Scientist: An arginine stands out at this site on the mercuric resistance operon regulatory protein from Alphaproteobacteria, meeting both a loop and a helix of our 70-residue minibinder.

The target sequence is: MLRRAELASRLGCNLETIRYYEKIGLLPEPARSPSGHRLYSNVDQLRLRFILRARDLGFRTEDVRSLLGINDGMPSCAEVMVLAEAHLKDIRNRILDLQQMERQLSEIMIGCTGGQTSDCALTDKLFESR

The starting binder is: MKSYEELFEEAKELRRELKENPNRETLEKFESVLNQIALYPYHPELMAYIFKEAAFVQAYESTKKELEAQ

A model of the two together, with the target as the first chain:
């Protein structure tokens, strides 16, 4: 059994992240020691590990809740497919956005030949697009 | 010391057994395997492992709840 700080350290997240996931129900309320300290099992660690990774991959909180089977038990194959298709669409959109950002930064960087920051195309373009 | 892949295959088999015959002895074995998996660093490159770990956790918790209600 781990305390919250030890769990956070193992997974490389902060304590507020763990509190947040408990608040919104992605992570179940932990067991407590006789002295009232929150205690997390290694099974809780695996659950948090999945939550953190899924969020990094761009899954929405509601999708993570469904994948963990919290509301209605484990989703059916059809339900997983619907979630996967929606997520794939989001991934494709993110790829397009990143490709556009890559092109924009590349163009700005080509225009920046060094010298003073006040004359750098990168700073001019970033402030102009506001 | 068992490799992550050996532990993972054991977890798959124990999950299958619990689905067919929920029982405390097998649940304790499953918990032991999951505790060992939790000691390994996660695999950010292999999304399938992370999803399967989540399925193992859900299977463990649901079976534990079922047996506690008996």
């Amino acid at each position: 059994m781990l305390r919250r700080a030890e769990l956070a350290s193992r997974l490389g997240c902060n304590l507020e992240t763990i509190r947040y996931y408990e608040k919104i129900g992605l992570l179940p309320e932990p067991a407590r020691s006789p002295s009232g300290h929150r205690l997390y099992s290694n099974v809780d660690q695996l659950r948090l590990r999945f939550i953190l990774r899924a969020r990094d991959l761009g899954f929405r909180t509601e999708d993570v809740r469904s994948l963990l089977g919290i509301n209605d038990g484990m989703p059916s194959c059809a339900e997983v497919m619907v979630l996967a298709e929606a997520h794939l669409k989001d991934i494709r959109n993110r790829i397009l956005d990143l490709q556009q950002m890559e092109r924009q930064l590349s163009e700005i960087m080509i225009g920046c030949t060094g010298g003073q920051t006040s004359d750098c195309a990168l700073t001019d373009k970033l402030f102009e697009s506001r | 010391m068992k490799s992550y892949e050996e532990l993972f295959e054991e977890a798959k088999e124990l999950r299958r057994e619990l689905k067919e015959n929920p029982n405390r002895e097998t649940l304790e074995k499953f918990e032991s395997v999951l505790n060992q998996i939790a000691l390994y660093p996660y695999h950010p490159e292999l999304m399938a492992y992370i999803f399967k770990e989540a399925a193992f956790v859900q299977a463990y918790e649901s079976t534990k709840k079922e047996l506690e209600a008996q």

Colleague: That is target R49, which has a salt bridge with binder E53 and a backbone hydrogen bond with binder Y40. Nearby, target V43, L46 and F50 offer a hydrophobic surface. Every structure and binding outcome here is predicted, and none is measured.

Scientist: If the binder carried Y42D, would it beat the starting design?

Colleague: Most likely, yes. The loop tyrosine only grazes target R49 and R53, whereas aspartate forms a salt bridge with R53. A negative charge seems to suit these arginines, and the mutation is kept.

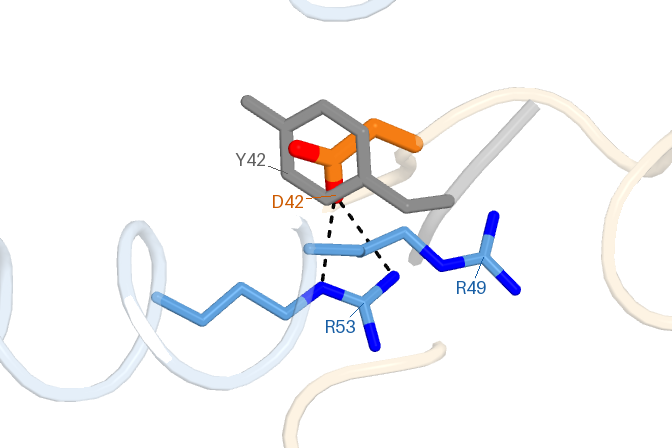
Y42D beside target R49 and R53, with the old side chain gray, the new one orange and target residues blue. Only one of the repeated predictions is pictured each time, with dashes for its possible hydrogen bonds; the text counts only contacts that most of the models share.

Scientist: True or false: adding F51P loosens binding relative to the best design so far.

Colleague: True, in the prediction. F51, in helix 3, rests against target F59 and L67, and with proline the binder has no reliable placement. Losing the ring and disturbing the helix could both contribute. F51 stays.

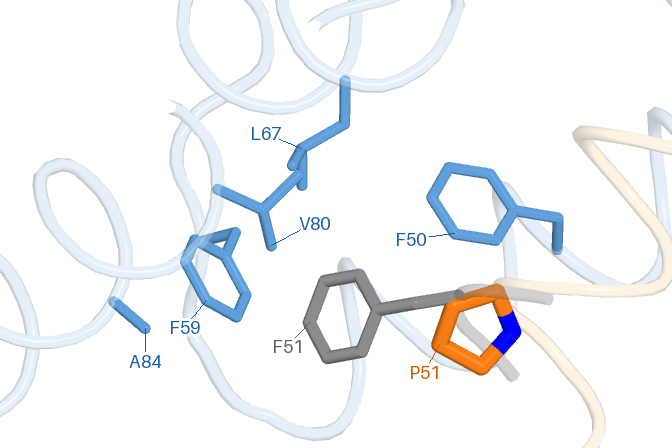
F51P with target F50, F59, L67 and V80.

Scientist: Where does binder L46V belong: stronger, weaker or unchanged?

Colleague: Predicted weaker, so leucine stays. Either loop residue just brushes target R53. However, binder M47 shifts from target R53 to F59, and binder F51 loses its contact with F59, so the cost may be indirect.

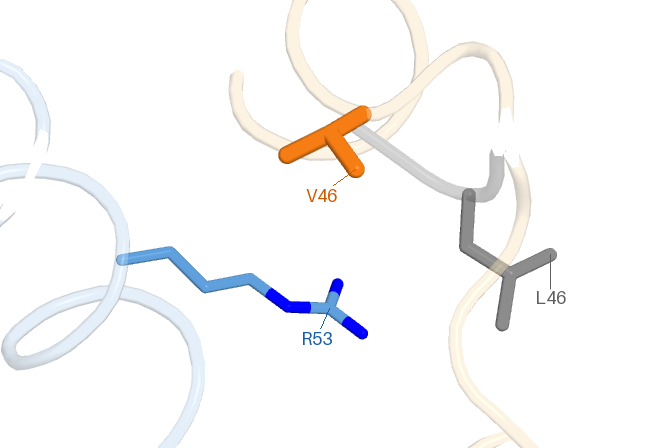
Binder L46V near target R53.

Scientist: What is your verdict on L46F together with E53Q?

Colleague: Unfavourable; modelled binding goes down. The phenylalanine finds no steady partner. In helix 3, Q53 touches target L46 but gives up the glutamate's salt bridges to R49 and R53, although binder A38 gains a backbone hydrogen bond with R49. The lost charge is a plausible cause, but neither mutation is isolated. Both are dropped.

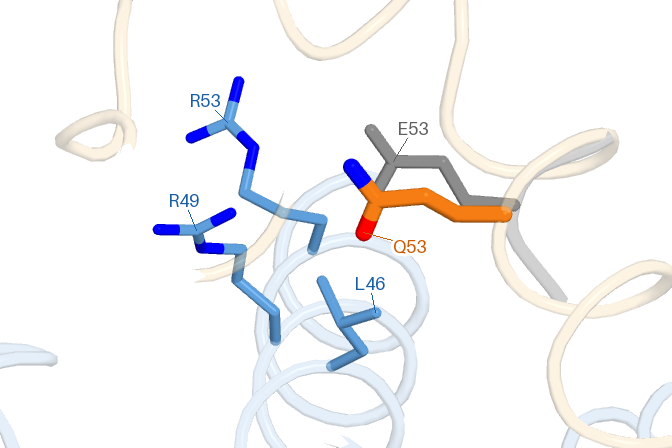
E53Q among target L46, R49 and R53.

Scientist: Would A38D with Y40F be a step backward?

Colleague: Yes, predicted binding worsens sharply. A38, in helix 2, nestles against target N42 and L46 and has a backbone hydrogen bond with Q45, as Y40 does with R49. The variant has no dependable pose. Aspartate may fit that snug spot poorly, though this round cannot separate the mutations. Neither is kept.

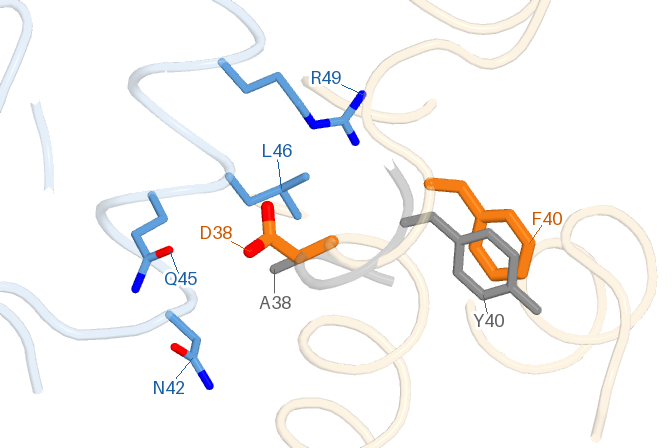
A38D and Y40F with target N42, Q45, L46 and R49.

Scientist: Suppose Q58Y were built. Would it outdo the best design so far?

Colleague: Yes, it is expected to, and it carries forward. From helix 3, glutamine reaches only target M74, while tyrosine also covers G69 and G73. Glycines leave the backbone of that loop accessible, which probably suits a flat ring.

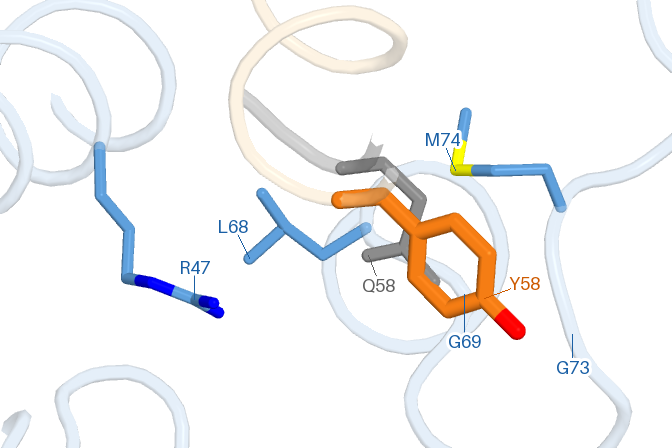
Q58Y with target R47, L68, G69, G73 and M74.

Scientist: True or false: Y58E then binds less tightly.

Colleague: True, as modelled. Glutamate keeps target M74 but loses both glycines, resembling the original glutamine. That supports the idea that the ring's breadth matters, and Y58 remains.

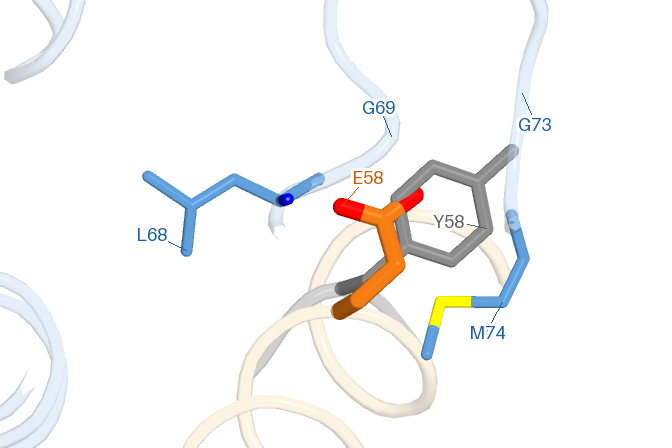
Y58E beside target L68, G69, G73 and M74.

Scientist: Does A54N make a stronger binder, a weaker one, or no difference?

Colleague: A stronger one, by prediction. This helix 3 position still lies against target F50, and asparagine adds a hydrogen bond to the backbone of L67. That bond plausibly outweighs the contact lost between binder V57 and target R47. N54 joins the design.

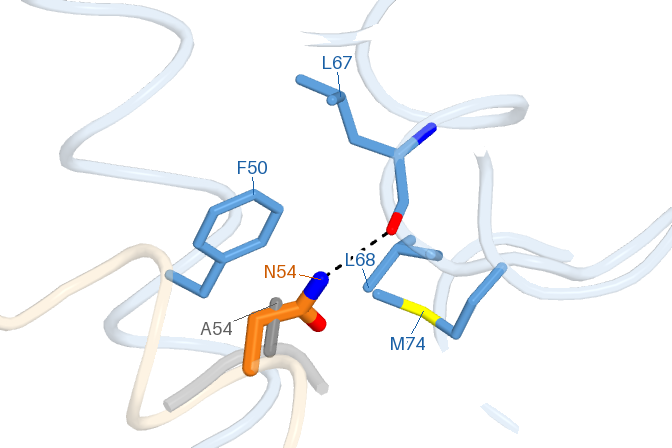
A54N with target F50, L67, L68 and M74.

Scientist: How would you judge E61R?

Colleague: Very unfavourable; computed binding falls steeply. E61, further along helix 3, touches target V43 and forms a salt bridge with R47, though it sits near the like-charged D44. With arginine, the binder's position becomes uncertain. Trading attraction to R47 for repulsion may be too costly in this design, so the mutation is set aside.

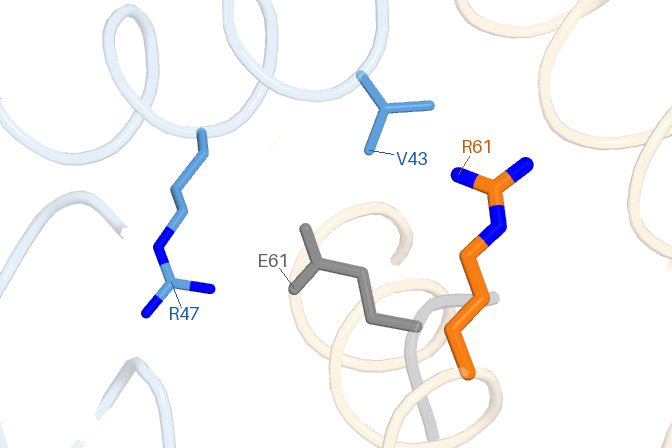
E61R laid onto the earlier design's pose, near target V43 and R47.

Scientist: Is V57L a step backward?

Colleague: Yes, binding is expected to worsen. This helix 3 valine sits against target V43 and L46; leucine keeps V43 but exchanges L46 for R47. Binder E61 is no longer close to target D44, yet that does not rescue it. Valine's shape apparently fits better, and it stays.

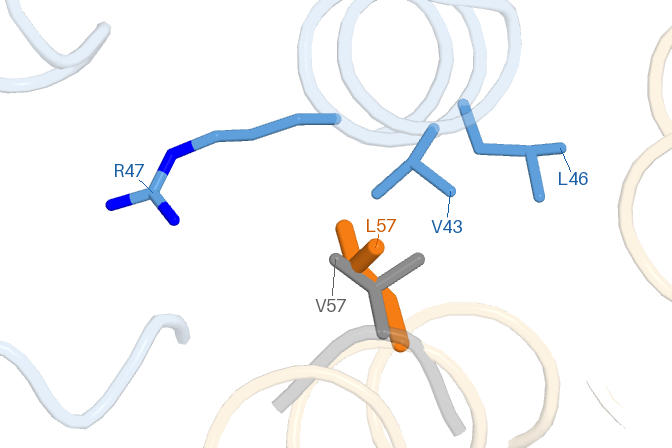
V57L against target V43, L46 and R47.

Scientist: Would an L34R variant beat the best design so far?

Colleague: Probably not; it is predicted to fall far short. L34, in helix 2, makes hydrophobic contact with target L46, and the arginine variant settles into no convincing arrangement. A long, charged side chain likely suits that surface badly. L34 is retained.

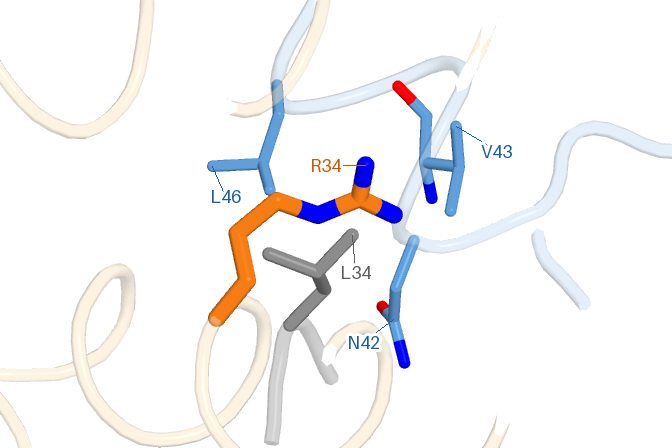
L34R overlaid on the earlier design's pose, with target N42, V43 and L46.

Scientist: True or false: F51H weakens binding.

Colleague: True, and by a wide predicted margin. In the current design, F51 contacts target F50, F59 and L67. Histidine touches V80 instead, while binder N54 picks up target L68 and M74. A smaller, more polar ring seems a poor substitute in this greasy cluster, so phenylalanine stays.

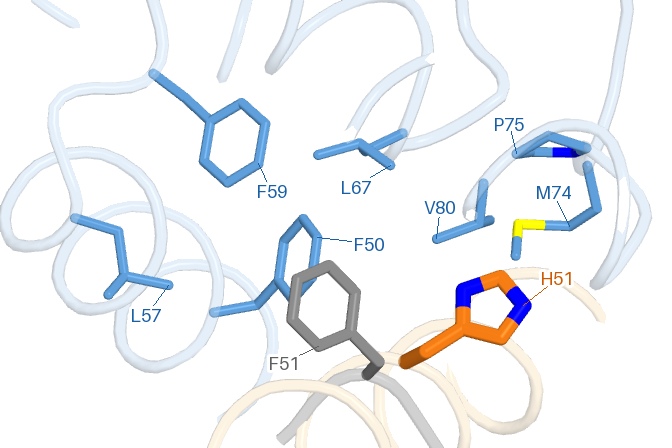
F51H among target F50, F59, L67, M74 and V80.

Scientist: Sort A55E combined with E61R: stronger, weaker or no change?

Colleague: Stronger in the prediction, and both carry forward. In helix 3, A55 hardly reaches target M74, while E55 lies against it. R61 keeps target V43 and adds P28, but replaces the salt bridge to R47 with a like-charge approach. Since E61R alone fares so badly, E55 appears to make arginine acceptable, though the contacts don't fully explain how. We have no result for A55E alone.

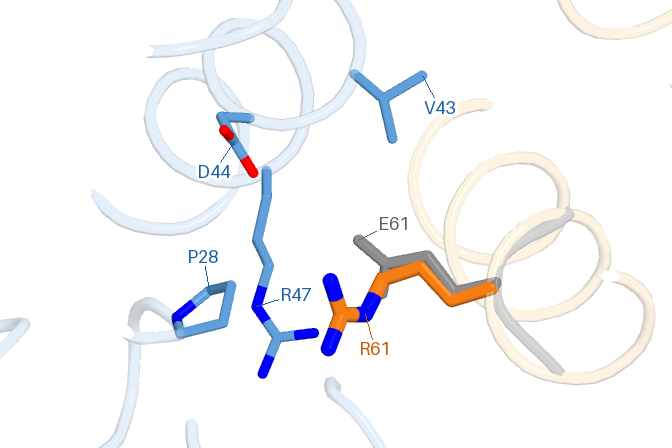
E61R with target P28, V43, D44 and R47.

Scientist: What verdict does P41L get?

Colleague: Strongly unfavourable for predicted binding, so proline stays. It only skims target R49, and leucine reaches R10. But binder D42 loses its packing and salt bridge with target R53, and binder N35 loses its hydrogen bond to target N42. Proline probably shapes the loop so that its neighbours can engage.

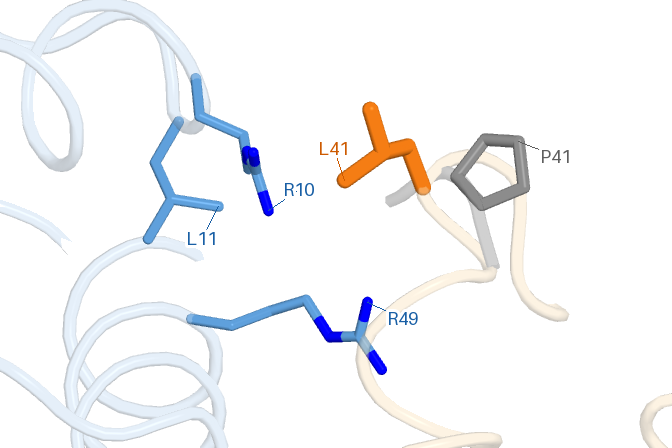
P41L near target R10, L11 and R49.

Scientist: Would E55G set the binder back?

Colleague: Yes, a long way, as modelled. Glycine removes the side chain that meets target M74, and no trustworthy pose emerges. It may also loosen helix 3. With R61 present, both alanine and glycine do poorly here, and E55 is kept.

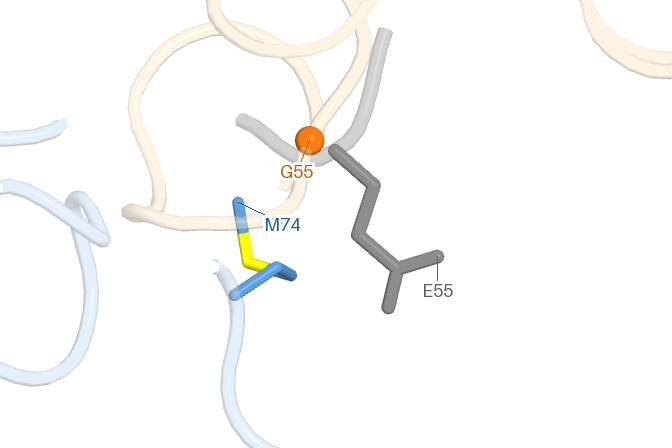
E55G placed on the earlier design's pose, beside target M74.

Scientist: If L34D and P44W were built together, would they beat the best design so far?

Colleague: Probably not; expect much weaker binding. L34 rests on target L46, loop residue P44 scarcely meets R53, and the variant cannot be placed with confidence. Charge at position 34 would be a consistent explanation, given L34R, but replacing the proline could matter too. Both mutations are discarded.

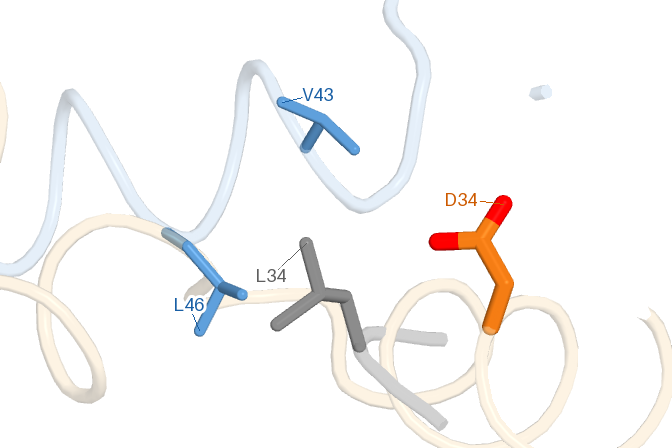
L34D laid onto the earlier design's pose, with target V43 and L46.

Scientist: True or false: N35K binds less tightly.

Colleague: True, far less tightly by prediction. N35, in helix 2, both touches target N42 and hydrogen bonds to it. Lysine keeps the contact without the bond, suggesting that the short amide's geometry matters. N35 remains.

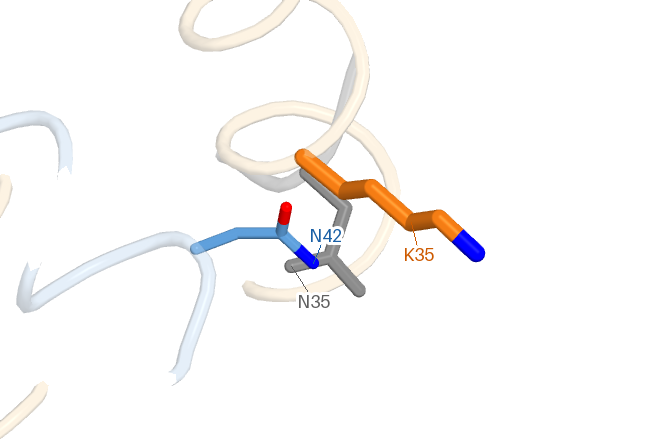
N35K beside target N42.

Scientist: Which bin takes R61Y: stronger, weaker or unchanged?

Colleague: About unchanged, as computed. Tyrosine keeps target P28 and V43, lies against R47 without charge repulsion, and hydrogen bonds to D44. Binder L34 also gains target V43, and binder V57 gains R47. The contacts don't explain why this brings no clear benefit. R61 stays.

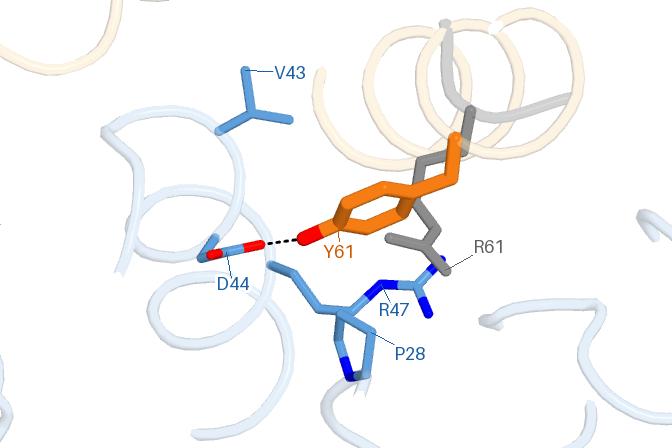
R61Y with target P28, V43, D44 and R47.

Scientist: And your verdict on V57A?

Colleague: Unfavourable; predicted binding drops. Alanine loses target L46 and only just reaches V43. Elsewhere, binder N35 loses its hydrogen bond to target N42, and binder R61 leaves target P28. With leucine also worse, valine looks the best fit of the three, and it is retained.

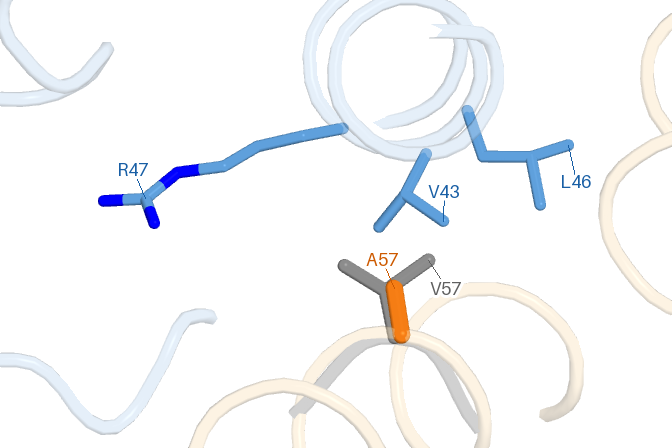
V57A near target V43, L46 and R47.

Scientist: Which design comes out best overall?

Colleague: The one carrying Y42D, A54N, A55E, Q58Y and E61R. It is predicted to bind far better than the start, with a confidently modelled interface.

Its sequence is: MKSYEELFEEAKELRRELKENPNRETLEKFESVLNQIALYPDHPELMAYIFKENEFVYAYRSTKKELEAQ

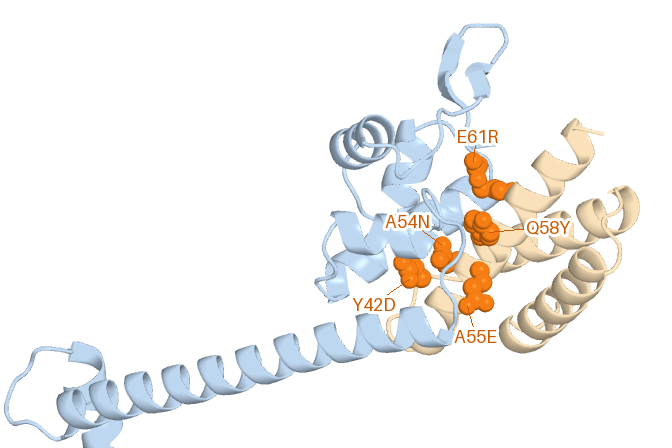
The whole final complex, with the target pale blue, the binder pale orange and side chains that differ from the start as orange spheres.

Scientist: So what does this target want from a binder?

Colleague: The predictions favour a hydrophobic centre of well-fitted side chains: binder L34 and the small A38 against target L46, V57 against V43 and L46, and F51 among F50, F59, L67 and V80. They favour acidic partners for the target's arginines, with binder D42 facing R53 and E53 facing R49. Short amides supply hydrogen bonds, from binder N35 to target N42 and from binder N54 to the backbone of target L67.

At the target's loop, they favour a broad ring at binder position 58, covering G69, G73 and M74, with E55 also against M74. Position 61 depends on context: arginine does well only alongside E55, where tyrosine does about equally well.

They argue against charge at binder position 34, lysine at 35, proline or histidine at 51, glycine at 55, and a larger or smaller residue at 57. They also favour keeping the binder's P41 and L46, which hardly touch the target but seem to position the residues that do.